Q: The target is a DUF1018 domain-containing protein, with this sequence: MTAKPLSPAQLKKIQTMFGKLGFEPEDKQGIISSLTNGRATSTKDITFDEAKYLINYLVGQAEPDKVTYQEQCRKVIGRIYRLSYEIGMSYGDTPEDKLMNCAKINKFCRERGAVKKNINEMNLQELKKTHKQFEAILQNNFDNAIRQLIRKSINQKVVMK

The starting minibinder is: SNEEEQDRAFIAMLYRFATIAKAPDLTPELKRSVLDRLVPDYSKLTGVSEEQVQSLVDAFLAV

This is the structural model for those sequences.
Amino acid sequence: MTAKPLSPAQLKKIQTMFGKLGFEPEDKQGIISSLTNGRATSTKDITFDEAKYLINYLVGQAEPDKVTYQEQCRKVIGRIYRLSYEIGMSYGDTPEDKLMNCAKINKFCRERGAVKKNINEMNLQELKKTHKQFEAILQNNFDNAIRQLIRKSINQKVVMK
Amino acid sequence: SNEEEQDRAFIAMLYRFATIAKAPDLTPELKRSVLDRLVPDYSKLTGVSEEQVQSLVDAFLAV
Repeated sequence: MTAKPLSPAQLKKIQTMFGKLGFEPEDKQGIISSLTNGRATSTKDITFDEAKYLINYLVGQAEPDKVTYQEQCRKVIGRIYRLSYEIGMSYGDTPEDKLMNCAKINKFCRERGAVKKNINEMNLQELKKTHKQFEAILQNNFDNAIRQLIRKSINQKVVMK
Repeated sequence: SNEEEQDRAFIAMLYRFATIAKAPDLTPELKRSVLDRLVPDYSKLTGVSEEQVQSLVDAFLAV
């Protein structure tokens, strides 16, 4: 039906970022108008999805390397979550399963991890270290028969190419 | 490239099959059911035929 409006948290963040970047009212109006194809000139009138895009854009203006850094972090986090399934820590794909999986991963990281933090508290280097730890766990989980089958299958795929 | 992504997906598939096949809290029937459902998706992701992917499922379950 109608597009969801921006949240109060989004509005506060956008207003803070506009202040930090020192935009004049004309600049803000121009950005909002461009974002919305002329539909709106006030931040209060944008949708939730438009606000999400605008926040990412403003972060990129203030810290150009931060958007690339966040993307790198997301990619490493994704690899860790995928490895958690391969290790046998995570199962399923329902929302409830995903919440449980997330809690299991964070519990492991806090208690047994090389970096004693939840995933969302880690910087990029800490995420890479955690990723290496999960790779090591995977390599150590399987008996020789399974490891040999994996290696054979990889070699057969390469030869068939 | 598409070939590189297919190769990474193939390796990821093997580890996922191994993990499910060795999962201590799944019954043999559930392991079969879960793995069989993954065959079409991994065939598309890896570019490997469904027949070959099914053969790999069977091999991991037989170990």

A: All the structures and binding outcomes discussed here come from computation, not from measurement.

Q: What does L14E+T19W do in the first round?

A: It is predicted to impair binding. In the binder's first helix, a hydrophobic leucine becomes an acid and a small threonine a bulky aromatic. Neither design can be placed reliably on the target, so contacts offer no explanation. The starting design remains the reference.

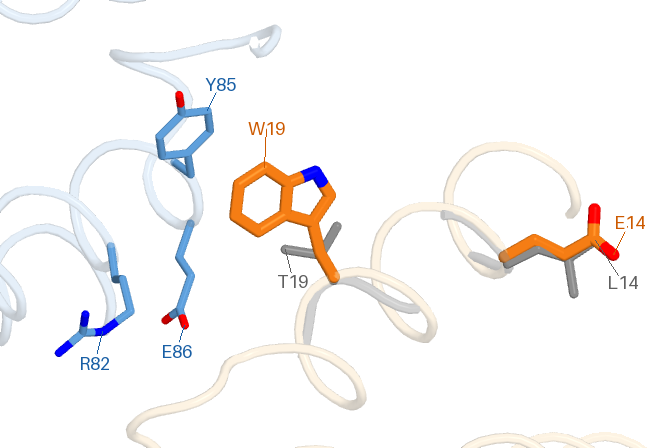
L14E+T19W near target Arg82, Tyr85 and Glu86, with the old binder overlaid on the new pose; old side chains are gray, new ones orange and target residues blue. These views use one predicted model apiece and draw its polar contacts as dashes; the text counts only contacts that most of the models share.

Q: And R16M+F60Y?

A: Predicted affinity decreases. The first helix loses a positive charge and an aromatic ring in the third gains a hydroxyl, but the pose stays too uncertain to say why that hurts.

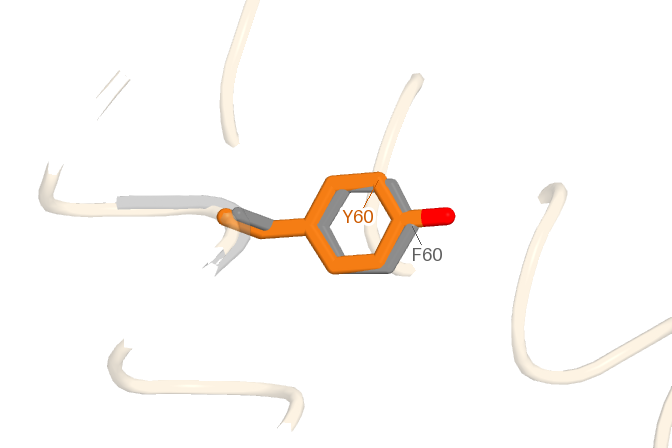
F60Y, with the old binder overlaid on the new pose and no target residue close enough to draw.

Q: How does L14F+K22A fare?

A: This pair is also predicted to impair binding. It enlarges one side chain in the first helix and strips the charge from another, again with no dependable contacts to interpret.

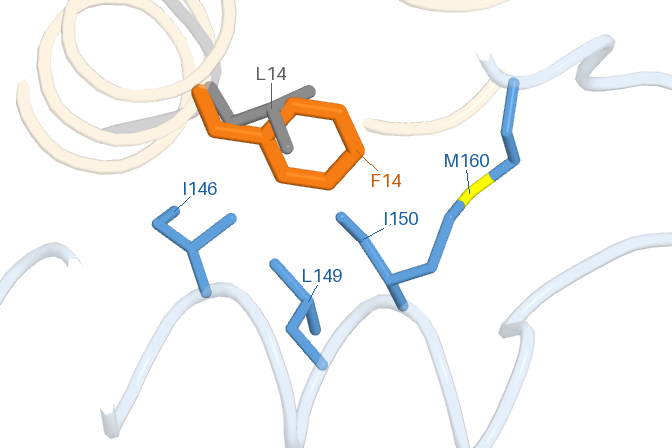
L14F near target Ile146, Leu149, Ile150 and Met160, with the old binder overlaid on the new pose.

Q: What about R16N+V63L?

A: Predicted affinity increases, and a defined pose emerges. Leu63, at the binder's tail, rests against target Phe142, Ala145, Ile146 and Leu149, while binder Asn16 finds no consistent partner. Leucine may reach this hydrophobic patch better than valine, though neither edit is tested alone. This design becomes the reference.

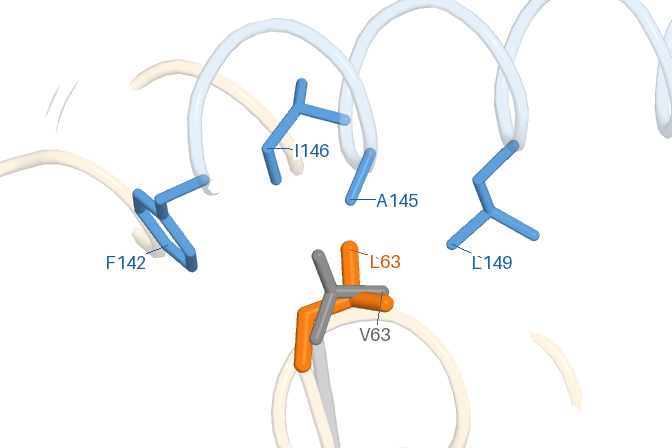
V63L beside target Phe142, Ala145, Ile146 and Leu149, with the old binder overlaid on the new pose.

Q: Next is E3Q+D41T.

A: These edits are predicted to impair binding, and the pose becomes uncertain. Binder Glu3 forms a salt bridge with target Lys161 in the reference, which neutral glutamine cannot do. That seems the likelier cause, since Asp41, in the binder's second helix, has no regular contact to lose.

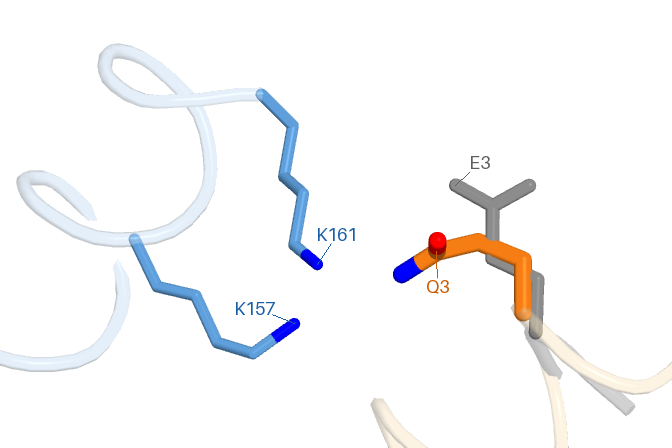
E3Q with target Lys157 and Lys161.

Q: What happens with D7P+L14I?

A: Predicted affinity decreases sharply, leaving no reliable pose. In the reference, binder Asp7 pairs with target Lys157 and Lys161, and binder Leu14 nestles against target Ile150, Ser153 and Ile154. Proline removes the charge and tends to break helices, while isoleucine branches closer to the backbone. Either could be responsible.

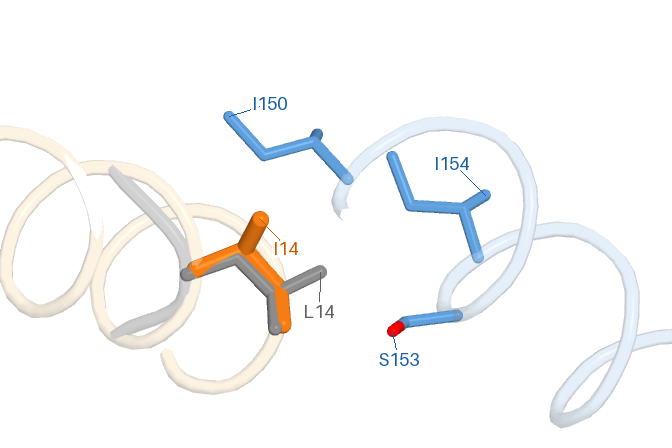
L14I beside target Ile150, Ser153 and Ile154, with the variant overlaid on the earlier pose.

Q: And L14I+A59M?

A: Again the edits are predicted to impair binding severely, with the pose unresolved. Ala59, in the binder's third helix, sits against target Leu149, where methionine may not fit. L14I appears in both of these rounds, hinting that leucine's shape matters, but it is never isolated.

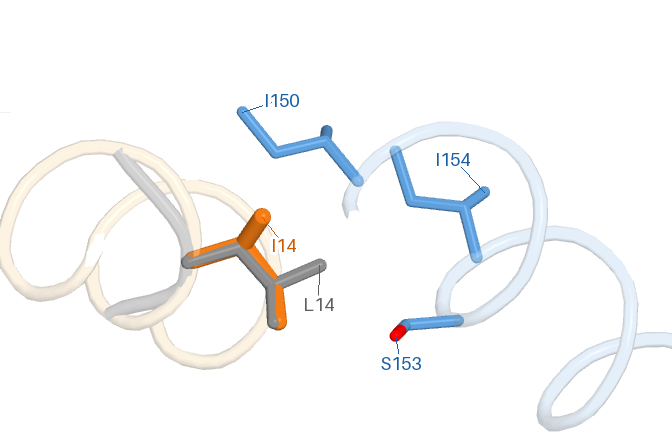
L14I and target Ile150, Ser153 and Ile154, with this variant superimposed on the earlier pose.

Q: What does Y15L+L63S do?

A: Predicted affinity decreases greatly, and the binder has no clear placement. Its Tyr15 lies against target Ile150 in the reference, and its Leu63 covers the patch around target Ile146. Shrinking the first and making the second small and polar probably leaves hydrophobic surface uncovered.

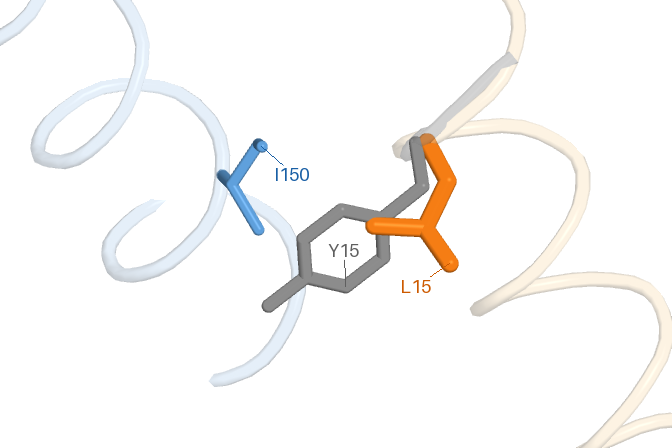
Y15L beside target Ile150, with the variant overlaid on the earlier pose.

Q: How about I11V+T19G?

A: The pair is predicted to improve binding greatly. Binder Val11 keeps isoleucine's contact with target Ile154. Where binder Thr19 had no consistent partner, glycine grazes target Glu86, Ile87, Gly88 and Phe142. Binder Tyr15 now meets target Glu86, and binder Asn16 hydrogen-bonds to the backbone of target Tyr85 and Ser90, although binder Lys22 and Leu63 lose touch with target Phe142.

Removing the side chain at position 19 may let the helix settle closer, but the two edits cannot be separated. Both carry forward into the new reference.

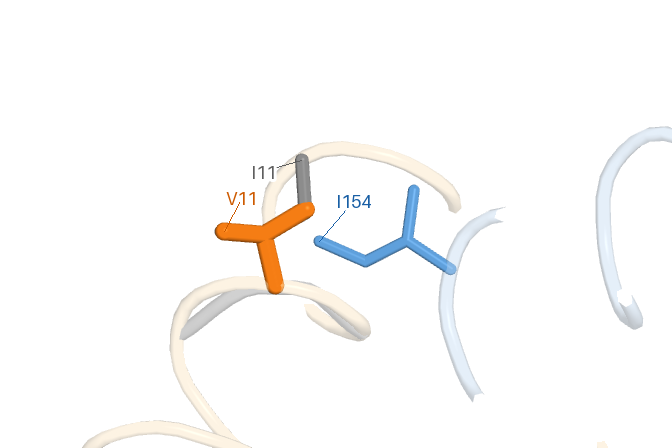
I11V beside target Ile154, with the old binder overlaid on the new pose.

Q: The next round brings V11T+A18M.

A: Predicted affinity decreases steeply, and the pose is no longer trustworthy. Threonine puts a hydroxyl where binder Val11 meets hydrophobic target Ile154. Binder Ala18 fits against target Phe142 and Ile146, and methionine may crowd that space.

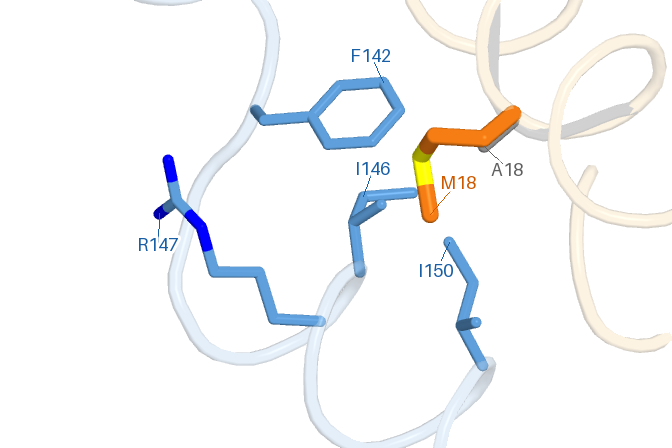
A18M near target Phe142, Ile146, Arg147 and Ile150, with the variant overlaid on the earlier pose.

Q: What of L14F+L63P?

A: They are predicted to impair binding heavily, with no dependable pose. A rigid ring may be too bulky for binder Leu14's seat among target Ile150, Ser153 and Ile154. Proline, meanwhile, lacks the reach of binder Leu63 toward target Ala145, Ile146 and Leu149.

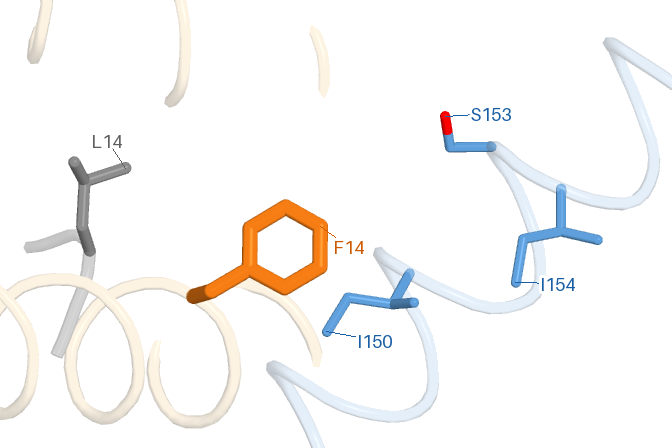
L14F with target Ile150, Ser153 and Ile154.

Q: And N16S+L56R?

A: A large decrease in predicted affinity follows, and the placement turns uncertain. Serine may be too short for the hydrogen bonds that binder Asn16 makes to the backbone of target Tyr85 and Ser90. Binder Leu56 only brushes target Ser153, but a charged arginine there could disturb the binder's own packing.

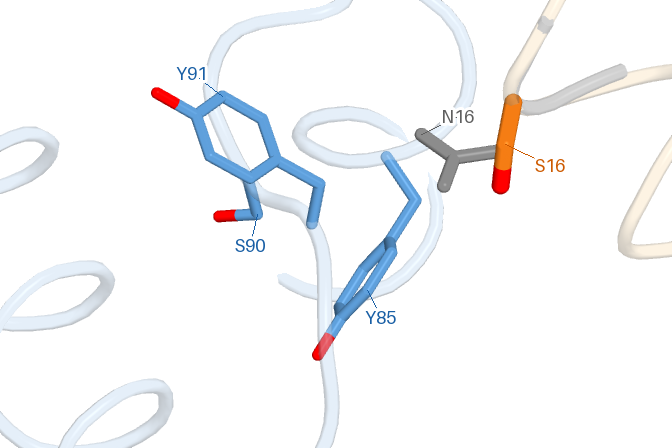
N16S near target Tyr85, Ser90 and Tyr91, with the variant overlaid on the earlier pose.

Q: What comes of D7Q+L14G?

A: Predicted affinity decreases drastically, and no clear pose survives. Glutamine cannot replace binder Asp7's salt bridges to target Lys157 and Lys161. Glycine leaves nothing to fill binder Leu14's place against target Ile150, Ser153 and Ile154, and may also loosen the helix.

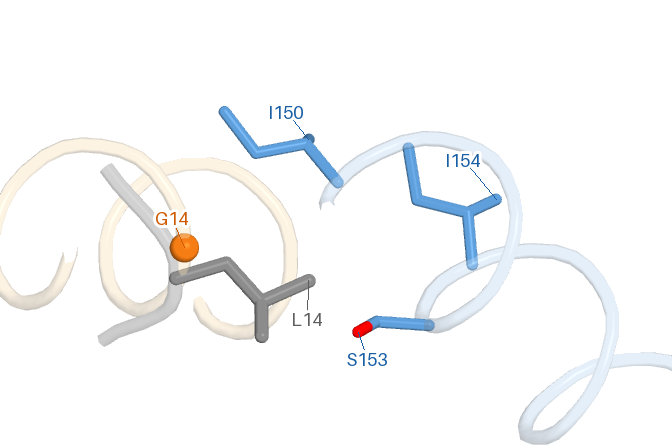
L14G with target Ile150, Ser153 and Ile154.

Q: How does F10H+L38I compare?

A: It is predicted to impair binding, though the pose holds. Binder His10 lies against target Ser153 and Lys157 as phenylalanine does, but with a more polar ring. In the second helix, binder Leu38 rests firmly on target Tyr91, whereas isoleucine only skims Tyr91 and Gly92. That looser fit may contribute.

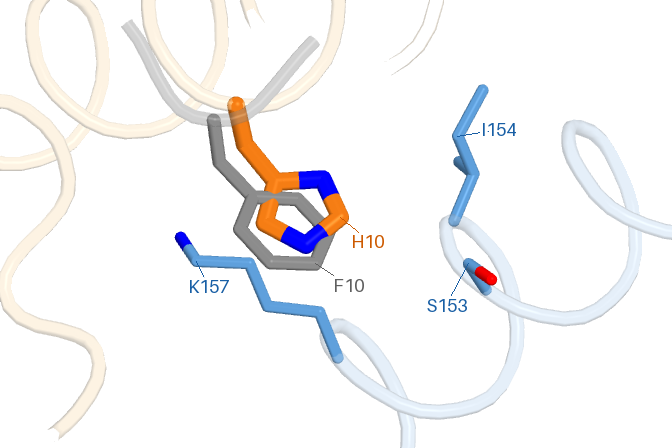
F10H with target Ser153, Ile154 and Lys157.

Q: What about A23S+K44R?

A: Predicted affinity increases. In a binder loop, serine gives up Ala23's faint contact with target Ile87, and neither lysine nor arginine at binder position 44 engages the target consistently. A salt bridge does appear between binder Asp25 and target Arg112. The loop may have shifted, but the edited residues' own contacts do not explain the gain. This becomes the reference.

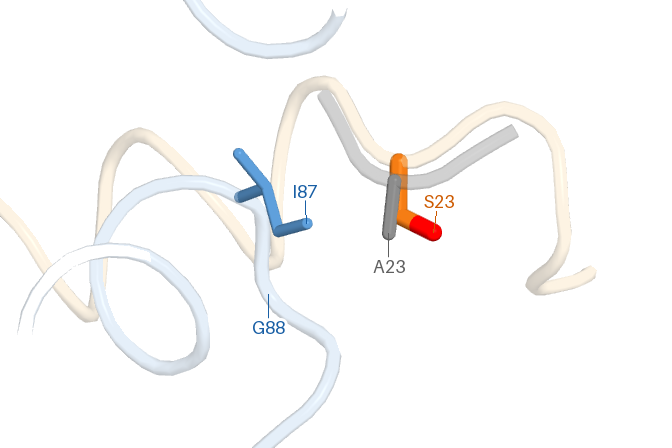
A23S with target Ile87 and Gly88.

Q: And Y15K+V34I?

A: These are predicted to impair binding substantially, leaving the pose in doubt. Binder Tyr15 spans target Glu86, Phe142 and Ile150. Lysine could in principle pair with the glutamate, but offers no ring to the two hydrophobic residues. Binder Val34 meets target Tyr91, where isoleucine adds bulk.

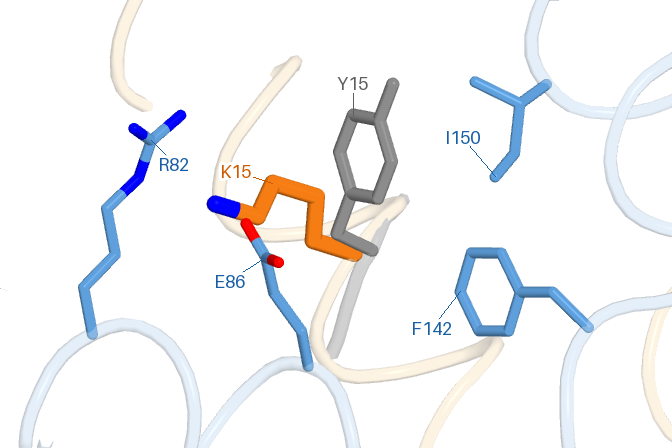
Y15K near target Arg82, Glu86, Phe142 and Ile150, with the variant overlaid on the earlier pose.

Q: What does F10Y+G19Q do?

A: Predicted affinity decreases sharply, with no reliable placement. Tyrosine adds a hydroxyl to binder Phe10, which lies along target Ser153 and Lys157. Glutamine needs room where binder Gly19 approaches target Glu86, Ile87, Gly88 and Phe142, so crowding is a plausible cause.

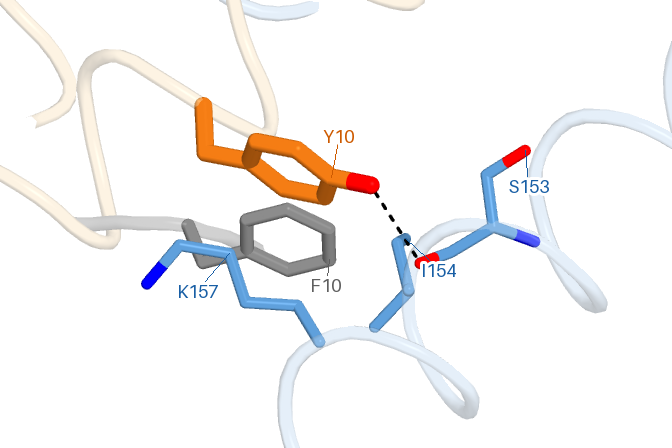
F10Y with target Ser153, Ile154 and Lys157.

Q: Next is E3Q+L38N.

A: The pair is predicted to impair binding severely. Binder Gln3 loses the salt bridge to target Lys161 and merely grazes Lys157. Polar binder Asn38 trades leucine's firm contact with target Tyr91 for a glancing one with Tyr91 and Gly92. Binder Phe10 picks up target Ile154, but binder Asn16 and Ala18 no longer press against target Tyr85 and Phe142, respectively. Weakening two distant sites seems to unsettle the surface between them.

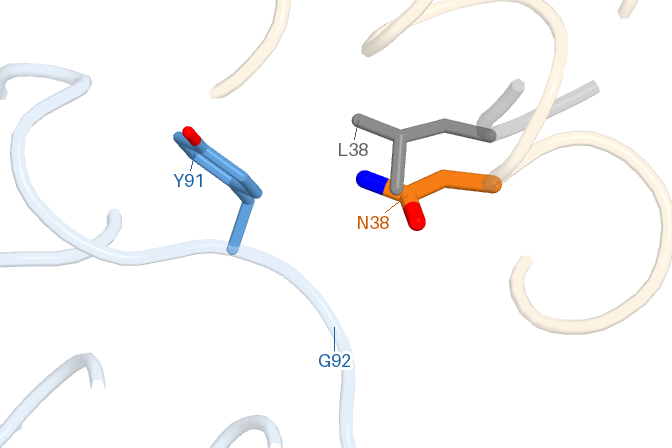
L38N with target Tyr91 and Gly92.

Q: And Y15K+Q52N?

A: Predicted affinity decreases greatly, and the pose is again uncertain. Gln52, in the binder's third helix, has no regular target partner. With Y15K faring badly in two different pairings, the likeliest cause is the loss of the ring against target Glu86, Phe142 and Ile150.

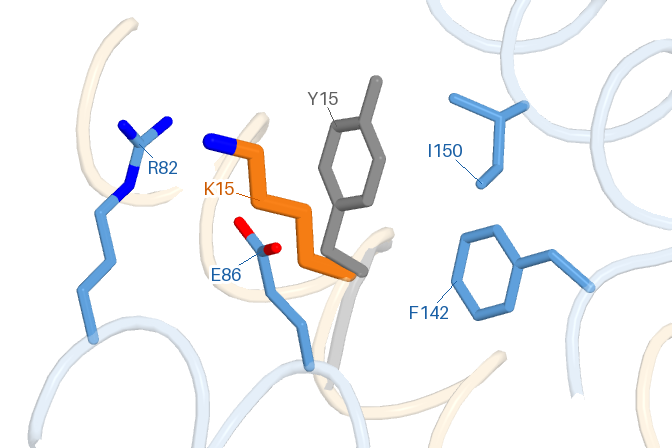
Y15K and target Arg82, Glu86, Phe142 and Ile150, with this variant superimposed on the earlier pose.

Q: Which design is best overall?

A: The reference from round 15, which carries I11V+R16N+T19G+A23S+K44R+V63L. Its predicted affinity is far higher than the starting design's, and its interface is modelled with confidence. Its sequence is: SNEEEQDRAFVAMLYNFAGIAKSPDLTPELKRSVLDRLVPDYSRLTGVSEEQVQSLVDAFLAL

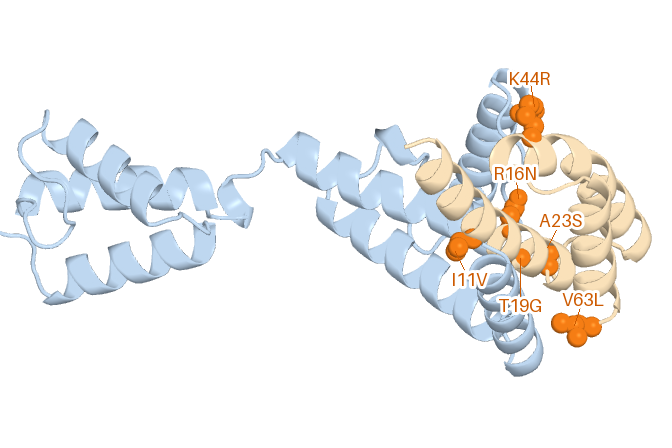
The final complex, with the target pale blue, the binder pale orange and side chains that differ from the start as orange spheres.

Q: What does this target want from a binder?

A: Since every edit came paired, the lessons for single positions are inferences. The predictions favor close hydrophobic cover of the target surface from Phe142 to Ile154. The binder supplies it with Val11, Leu14, aromatic Tyr15 and small Ala18 in the first helix, and Ala59, Phe60 and Leu63 near its tail. Binder Phe10 extends the cover to target Lys157.

Around target Tyr85 to Tyr91, they favor glycine at binder position 19 and asparagine at 16 for backbone hydrogen bonds, with hydrophobic binder Ile20, Val34 and Leu38 against target Tyr91. Complementary charges complete the interface: binder Glu3 with target Lys161, Asp7 with target Lys157 and Lys161, Lys22 with target Asp143, Asp25 with target Arg112, and Arg37 with target Asp97.

The predictions argue against neutralizing binder positions 3 and 7, adding bulk at 18, 19 or 59, putting polar side chains at 11, 38 or 63, and losing the ring at 15. They also favor keeping leucine at 14, where every variant with a replacement, even isoleucine, has lower predicted affinity.